Researcher: The target is competence protein CoiA from Enterococcus: MIISCKNRYTINDLTTIYCESAFVSSIERKESFSKSEQLYFLYQIPLDIEIYALLPDTTTNFKRCWIVFQHECMLVASSAQEIITYLLDSHHQLKLSWYLKTMRTLLSVNHYKLPAAIRTQSLLPLESAKKVTTIWFNPLQIQLIEEQAFQTTIQLTNQLRFLSPIKKRNLTKRIRLAFSCHLMIYTDFTPVNSPTFFPFFPKSNWLVRSFQQVLTHQQHYRRGTFFRQYQQIIFQEGQQDFE

The starting minibinder is: SEALREQIAELRDWIRDLEREKREYERRLRRLEASSSPDDPEAQEEIWYLRFKIKMTALFIDAAESELREVEEALA

Co-folded model of the target and the binder:
Amino acid sequence: MIISCKNRYTINDLTTIYCESAFVSSIERKESFSKSEQLYFLYQIPLDIEIYALLPDTTTNFKRCWIVFQHECMLVASSAQEIITYLLDSHHQLKLSWYLKTMRTLLSVNHYKLPAAIRTQSLLPLESAKKVTTIWFNPLQIQLIEEQAFQTTIQLTNQLRFLSPIKKRNLTKRIRLAFSCHLMIYTDFTPVNSPTFFPFFPKSNWLVRSFQQVLTHQQHYRRGTFFRQYQQIIFQEGQQDFE
Amino acid sequence: SEALREQIAELRDWIRDLEREKREYERRLRRLEASSSPDDPEAQEEIWYLRFKIKMTALFIDAAESELREVEEALA
């Protein structure tokens, strides 16, 4: 299904503006799309198109967010976290809080930088998921990560570039975590008799070994493990309410 | 150069490991297909998962071989 977005910008237009804003985030920012953009709502987000990034809109106190696709983008009247919540619910009927508790348990991690995963992709937050300014991006679409002196830049295959506050080594650990979450969701939410769509695969060769290592480390993962743990979280939350 | 030759050796080792891993998955799959009922849902889920791993490992081999060719061309 193709959704018409009259106020969409091309990737080249948005990339130039956002890269300058991310670079100048330690300087002043300037708004350039305010008057001509059509504003979309959550239910208008296309669920069958791969998302490259979520870019919070700095001019609206982050109450709006750009969703960036391969060749186009759309401005949504919701924060990045509201979009993440919507995606988890719309694709798999997952509540964000229960999803996060489930993933913390299964991955033995205790932080607020967990990726959101649906069957077909993940979105990794650059900073804390609680921070409204946080950029979310699709680690499968990383083309390159550059470190020059004290600056780390992430470039996606659609030429979108943005600054990372995290160095490449730690960013790679977070990317591996996103691959883990994605593999669990893919395994549990892909029907056994469904034809596999194209296997998800990082576009960057230097990440391929990291992805292979994640798949190997998950060799003992059994289909349904995420779902069973998620159901246990729901049951525990219901018992607390009952008592 | 020495750095490129080391990278070539590491890539060749990695490809060898991936090929061994893929053969192990294929052996497990053949044993499971020969010994399991089509009506056993647990067996069918493991068959699906092994097929997925085999396909993914083949893609990893293709990517590693592509990188190896690039490094070999840079050395020449």
């Amino acid at each position: 299904m193709i959704i018409s977005c009259k106020n969409r910008y091309t990737i080249n237009d948005l990339t130039t503006i956002y890269c300058e804003s991310a670079f100048v985030s330690s300087i002043e920012r300037k708004e350039s799309f305010s008057k001509s953009e059509q504003l979309y709502f959550l239910y208008q987000i296309p669920l069958d198109i791969e998302i490259y990034a979520l870019l919070p809109d700095t001019t609206t106190n982050f109450k709006r967010c750009w969703i960036v696709f391969q060749h186009e983008c759309m401005l949504v009247a919701s924060s990045a976290q509201e979009i993440i919540t919507y995606l988890l619910d719309s694709h798999h009927q997952l509540k964000l809080s229960w999803y996060l508790k489930t993933m913390r348990t299964l991955l033995s991690v205790n932080h607020y930088k967990l990726p959101a995963a649906i069957r077909t992709q993940s979105l990794l937050p650059l900073e804390s998921a609680k921070k409204v300014t946080t950029i979310w991006f699709n680690p499968l679409q990383i083309q390159l990560i550059e470190e020059q002196a004290f600056q780390t830049t992430i470039q996606l295959t659609n030429q979108l570039r943005f600054l990372s506050p995290i160095k490449k080594r730690n960013l790679t650990k977070r990317i591996r975590l996103a691959f883990s979450c994605h593999l669990m969701i893919y395994t549990d939410f892909t029907p056994v008799n469904s034809p596999t769509f194209f296997p998800f695969f990082p576009k960057s060769n230097w990440l391929v070994r990291s992805f292979q290592q994640v798949l190997t480390h998950q060799q003992h993962y059994r289909r349904g493990t995420f779902f069973r743990q998620y159901q246990q979280i729901i049951f525990q939350e219901g018992q607390q309410d009952f008592e | 150069s020495e750095a490129l030759r080391e990278q070539i050796a590491e890539l060749r080792d990695w490809i060898r490991d991936l090929e061994r891993e893929k053969r192990e998955y294929e052996r497990r799959l053949r044993r499971l297909e020969a010994s399991s009922s089509p009506d056993d849902p647990e067996a069918q889920e493991e068959i699906w998962y092994l097929r997925f791993k085999i396909k993914m490992t083949a893609l990893f081999i293709d990517a590693a071989e592509s990188e190896l060719r690039e490094v070999e061309e840079a050395l020449a």

Modeller: All structures and binding outcomes here are predicted, not measured.

Researcher: What does W14Y/W48F do?

Modeller: Predicted binding is far weaker. In the starting binder, W14 on helix 1 lies against target V208 and R209 and hydrogen-bonds to Q212, while W48 on helix 2 covers target Y186, T187, T190 and V192. The variant has no reliable placement. Smaller rings may cover these patches poorly, but neither mutation can be blamed alone.

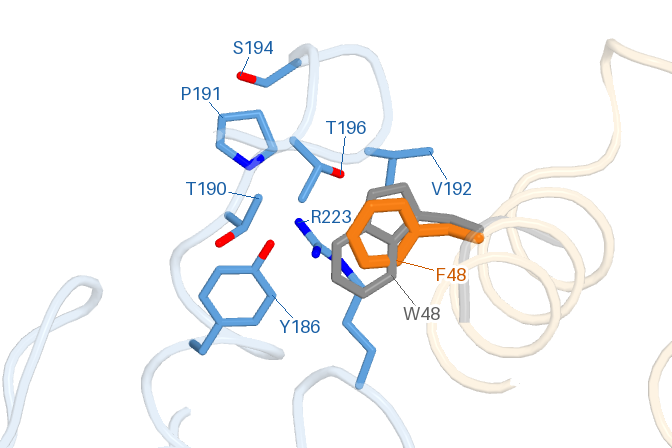
W48F overlaid on the earlier pose, with the old side chain gray, the new one orange and target residues, including Y186, T190 and V192, blue. The close-ups each come from a single predicted structure, whose polar contacts are dashed; some don't hold up in repeat predictions, and the text doesn't count them.

Researcher: How does Y49M/F60K fare?

Modeller: The modelled interaction gets much weaker, and the binder's position becomes uncertain. On helix 2, Y49 originally hydrogen-bonds to the backbone of target Q218, and F60 sits among target F201, V208, F211, Q212 and L215. Burying lysine in that largely nonpolar pocket is probably costly, though this pair does not separate the two effects.

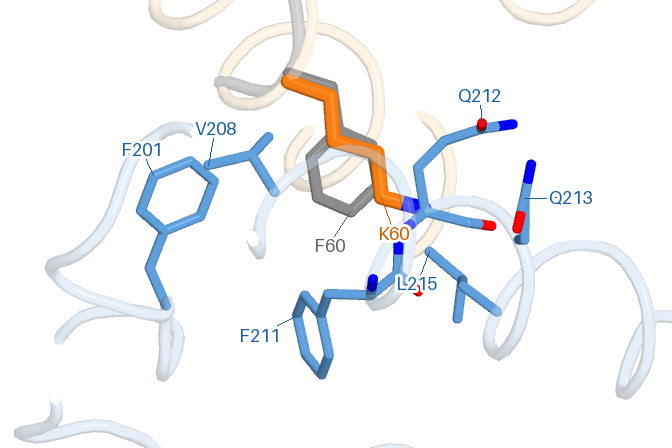
F60K overlaid on the earlier pose, among target F201, V208, F211 and L215.

Researcher: What about K53M/K55L?

Modeller: Predicted binding is stronger, making this the running best. On helix 2, K53 only grazes target Q219, whereas M53 rests against target L215. Binder L55 keeps the lysine's contact with target P199. A few helix 1 contacts disappear, including E21's hydrogen bond to target T216. Added nonpolar packing or the removal of positive charges may outweigh those losses.

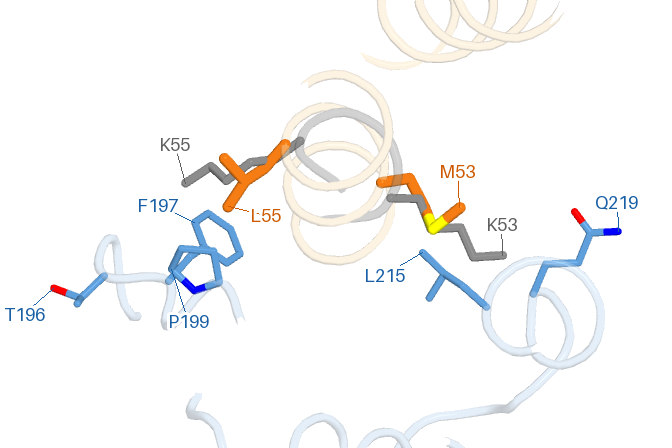
K53M/K55L with target P199, L215 and Q219.

Researcher: And Q44W/F52D on that background?

Modeller: It weakens predicted binding sharply, leaving no dependable pose. Binder Q44 only brushes target V192, but F52, further along helix 2, nestles against target L183, Y186, F197 and L215. Putting a carboxylate in that hydrophobic patch seems the likelier problem, although the bulky tryptophan could contribute.

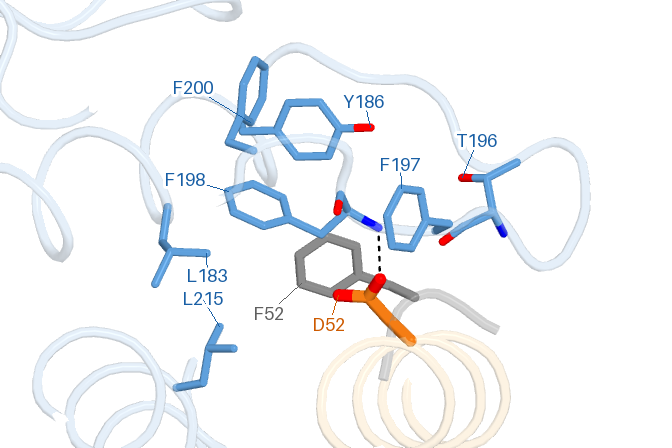
F52D with target L183, Y186, F197 and L215.

Researcher: What happens with M56Y?

Modeller: The modelled interaction gets stronger, and Y56 joins the running best. In the middle of helix 2, methionine touches target F211 and L215. Tyrosine keeps both, reaches target P199, F200 and F201, and hydrogen-bonds to the F200 backbone. A ring with a polar tip seems well suited to bridging the target's helix and loop, even though binder W48 loses target Y186 and binder F52 loses target L183.

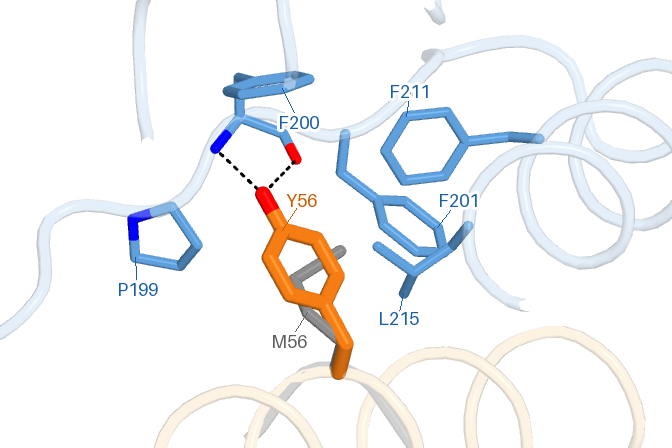
M56Y with target P199, F200, F201, F211 and L215.

Researcher: What does Y49M do as a single mutation?

Modeller: Predicted binding is stronger, so M49 is carried forward. Both side chains merely skim target Q219, so the local contacts don't explain the gain. Elsewhere, binder Y25 gains a hydrogen bond to target Q219, binder E45 gains one to the target's R223 backbone, and binder F52 regains target L183. This also points to F60K as the trouble in the earlier pair, although the background differs.

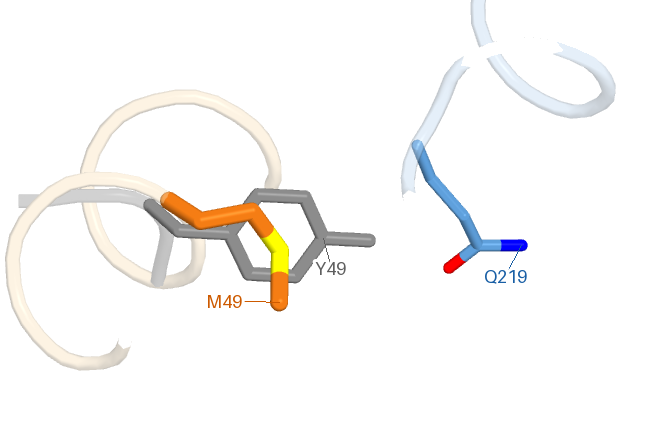
Y49M beside target Q219.

Researcher: How about F60D?

Modeller: Far weaker binding is predicted, with no trustworthy placement. Aspartate removes the ring that meets target F201, V208, F211 and L215, and its charge would probably be expensive to pull out of water into those surroundings.

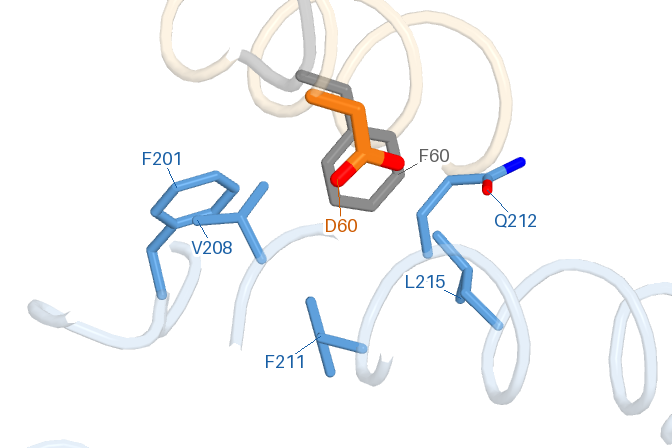
F60D overlaid on the earlier pose, among target F201, V208, F211 and L215.

Researcher: What comes of Y25T/E67H?

Modeller: The modelled interaction gets weaker. On helix 1, the short T25 loses tyrosine's hydrogen bond to target Q219 and finds no lasting contact. On helix 2, H67 touches target N205, as the glutamate does. Lost reach at position 25 is a plausible cause, but an effect of the histidine can't be excluded.

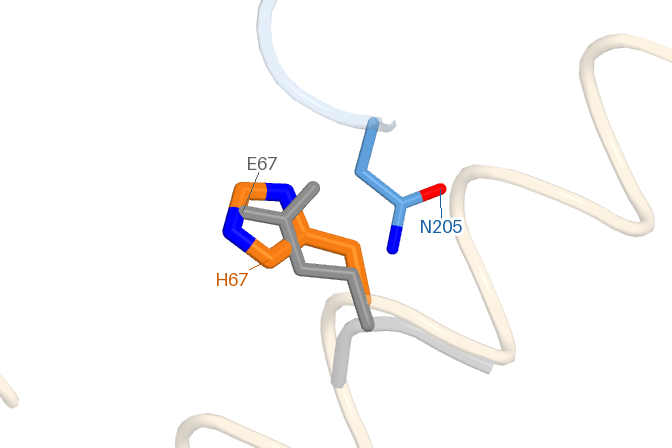
E67H beside target N205.

Researcher: And E45N/F60L?

Modeller: Predicted binding is much weaker, and the binder cannot be placed with confidence. In the running best, E45 lies against target R223 and hydrogen-bonds to its backbone. Asparagine is shorter and uncharged, while leucine at binder position 60 stays hydrophobic but lacks phenylalanine's broad face. Either change could matter.

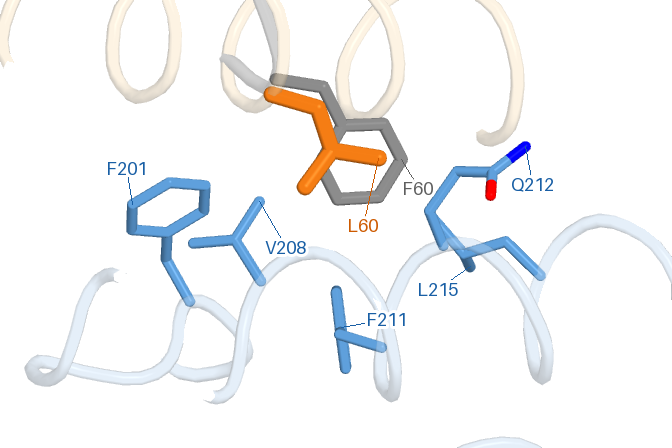
F60L with target F201, V208, F211 and L215.

Researcher: What is the effect of A63S?

Modeller: Predicted binding is about the same, and the running best keeps alanine. Either residue at this helix 2 position touches target F201 and V208. The site appears to accept a small hydroxyl without rewarding it.

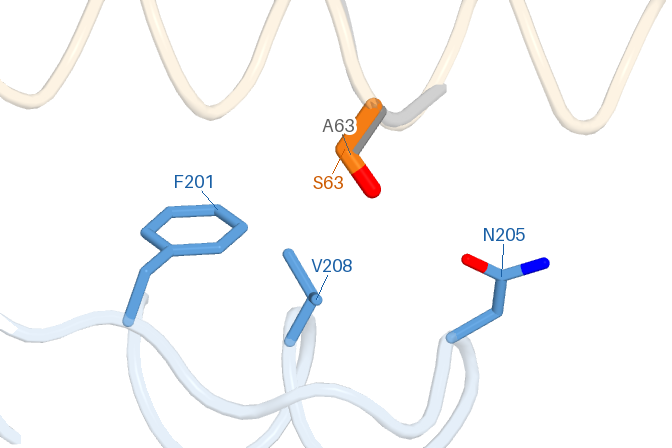
A63S with target F201, N205 and V208.

Researcher: How does F60T compare?

Modeller: The modelled interaction gets far weaker. Threonine touches target V208 and hydrogen-bonds to Q212, but gives up the ring's contacts with F201, F211 and L215. Binder W48 also loses target R223, and binder L55 loses target P199. In this background, the new hydrogen bond apparently cannot repay the lost packing.

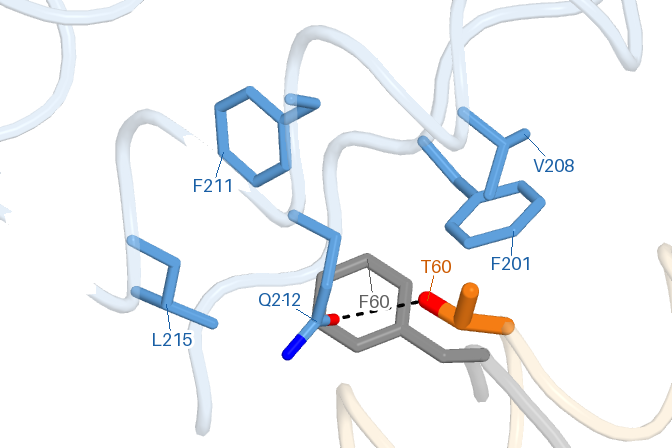
F60T with target F201, V208, F211, Q212 and L215.

Researcher: What about M49Q/Y56A?

Modeller: Predicted binding is weaker. Binder Q49 gains a hydrogen bond to the backbone of target Q219, but A56 scarcely reaches target L215 and loses tyrosine's other contacts. Binder W48, L55 and A63 also shed contacts, while F52 picks up target F198. The missing ring is the likelier cause.

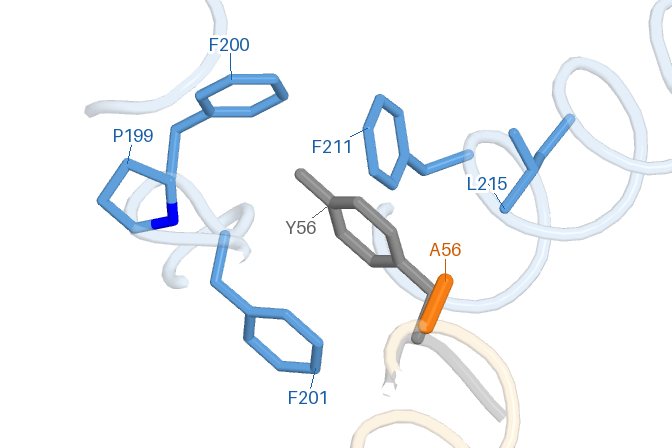
Y56A with target P199, F200, F201, F211 and L215.

Researcher: And Y56A alone?

Modeller: That also weakens the modelled interaction, so the loss does not require M49Q. Alanine touches only target F198, without tyrosine's broad packing or its bond to the target's F200 backbone. Nearby contacts rearrange, with binder R51 meeting target T196 and binder F52 meeting target F198, but they don't appear to compensate.

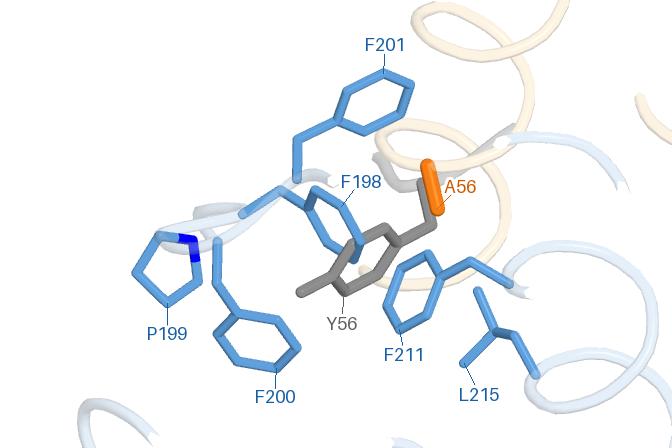
Y56A with target F198, P199, F200, F201, F211 and L215.

Researcher: What does F60Y give?

Modeller: Much weaker predicted binding, with no reliable pose. Tyrosine adds only a hydroxyl, which suggests that the pocket lined by target F201, V208, F211 and L215 lacks either room or a polar partner at the ring's tip.

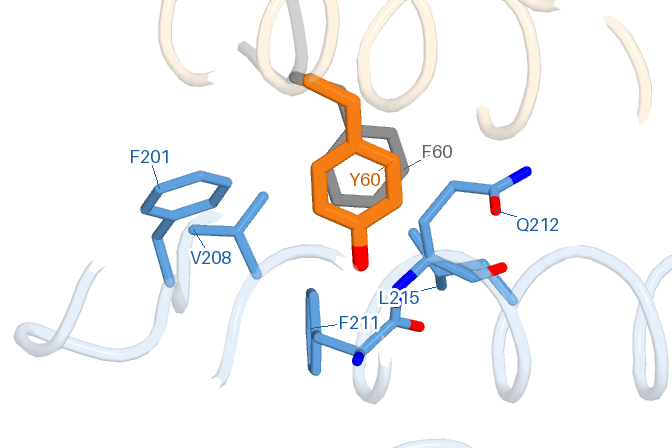
F60Y overlaid on the earlier pose, among target F201, V208, F211 and L215.

Researcher: How does L55D/F60T fare?

Modeller: Predicted binding is stronger, and both mutations enter the running best. Where binder L55 lies against target F197 and P199, D55 hydrogen-bonds to target T196 and touches F198. Binder T60 again meets target V208 and bonds to Q212. On helix 1, E21 and R28 gain hydrogen bonds to target T216 and Q219 respectively, while those from binder Y25, E45 and Y56 disappear.

Since F60T alone is predicted to bind far more weakly, L55D makes the difference here, perhaps by holding the target loop in an arrangement that suits the smaller T60. No variant shows whether D55 would help alongside F60.

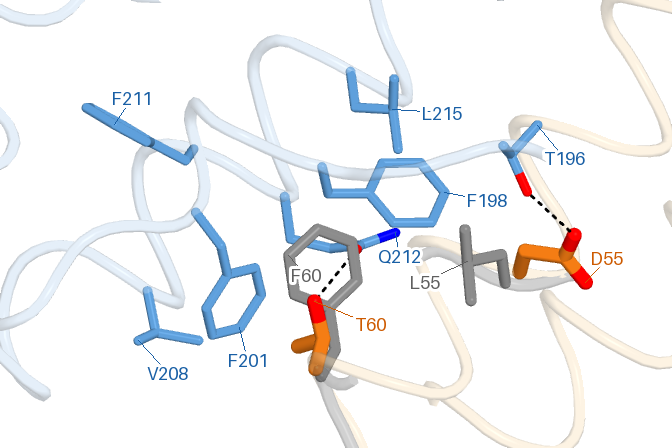
L55D/F60T with target T196, F198, V208 and Q212.

Researcher: Which design ranks best overall?

Modeller: The one carrying Y49M/K53M/K55D/M56Y/F60T, which has a confidently modelled interface and far stronger predicted binding than the start: SEALREQIAELRDWIRDLEREKREYERRLRRLEASSSPDDPEAQEEIWMLRFMIDYTALTIDAAESELREVEEALA

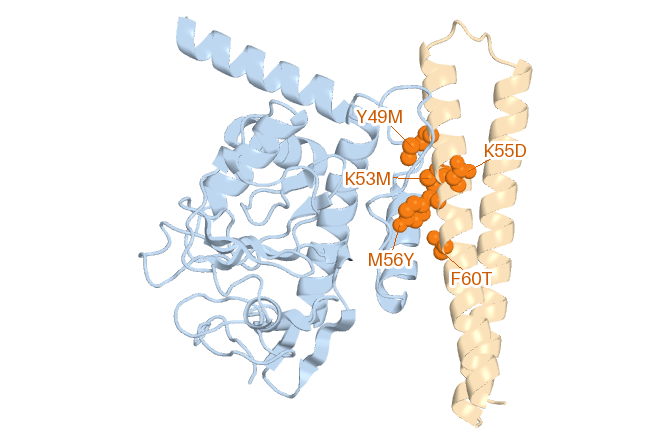
The whole final complex, with the target pale blue, the binder pale orange and side chains that differ from the start as orange spheres.

Researcher: What does this target want from a binder?

Modeller: The predictions favor large aromatics along helix 2. In the best design, binder W48 covers target Y186, T187 and R223, and binder F52 meets target L183, Y186, F198, F200 and L215. Binder Y56 lies against target F179, F198, F200, F201 and L215. The evidence is clearest for Y56, which outranks both methionine and alanine, whereas W48 and F52 change only in paired mutations.

Around that core, they favor methionine at binder position 49 and, less certainly, at 53, near target Q219 and L215. Alanine or serine serves at binder position 63. Helix 1 contributes W14 against target V208 and R209, plus long polar side chains that reach target T216 and Q219.

Binder positions 55 and 60 are best chosen together. With L55, the predictions favor F60 filling the nonpolar pocket, but D55 with T60 ranks higher still, hydrogen-bonding to target T196 and Q212. They disfavor trimming Y56 to alanine, or placing aspartate, tyrosine or threonine at 60 alongside L55. Binder K60, L60 and D52 also look worth avoiding, though that evidence comes only from paired mutations.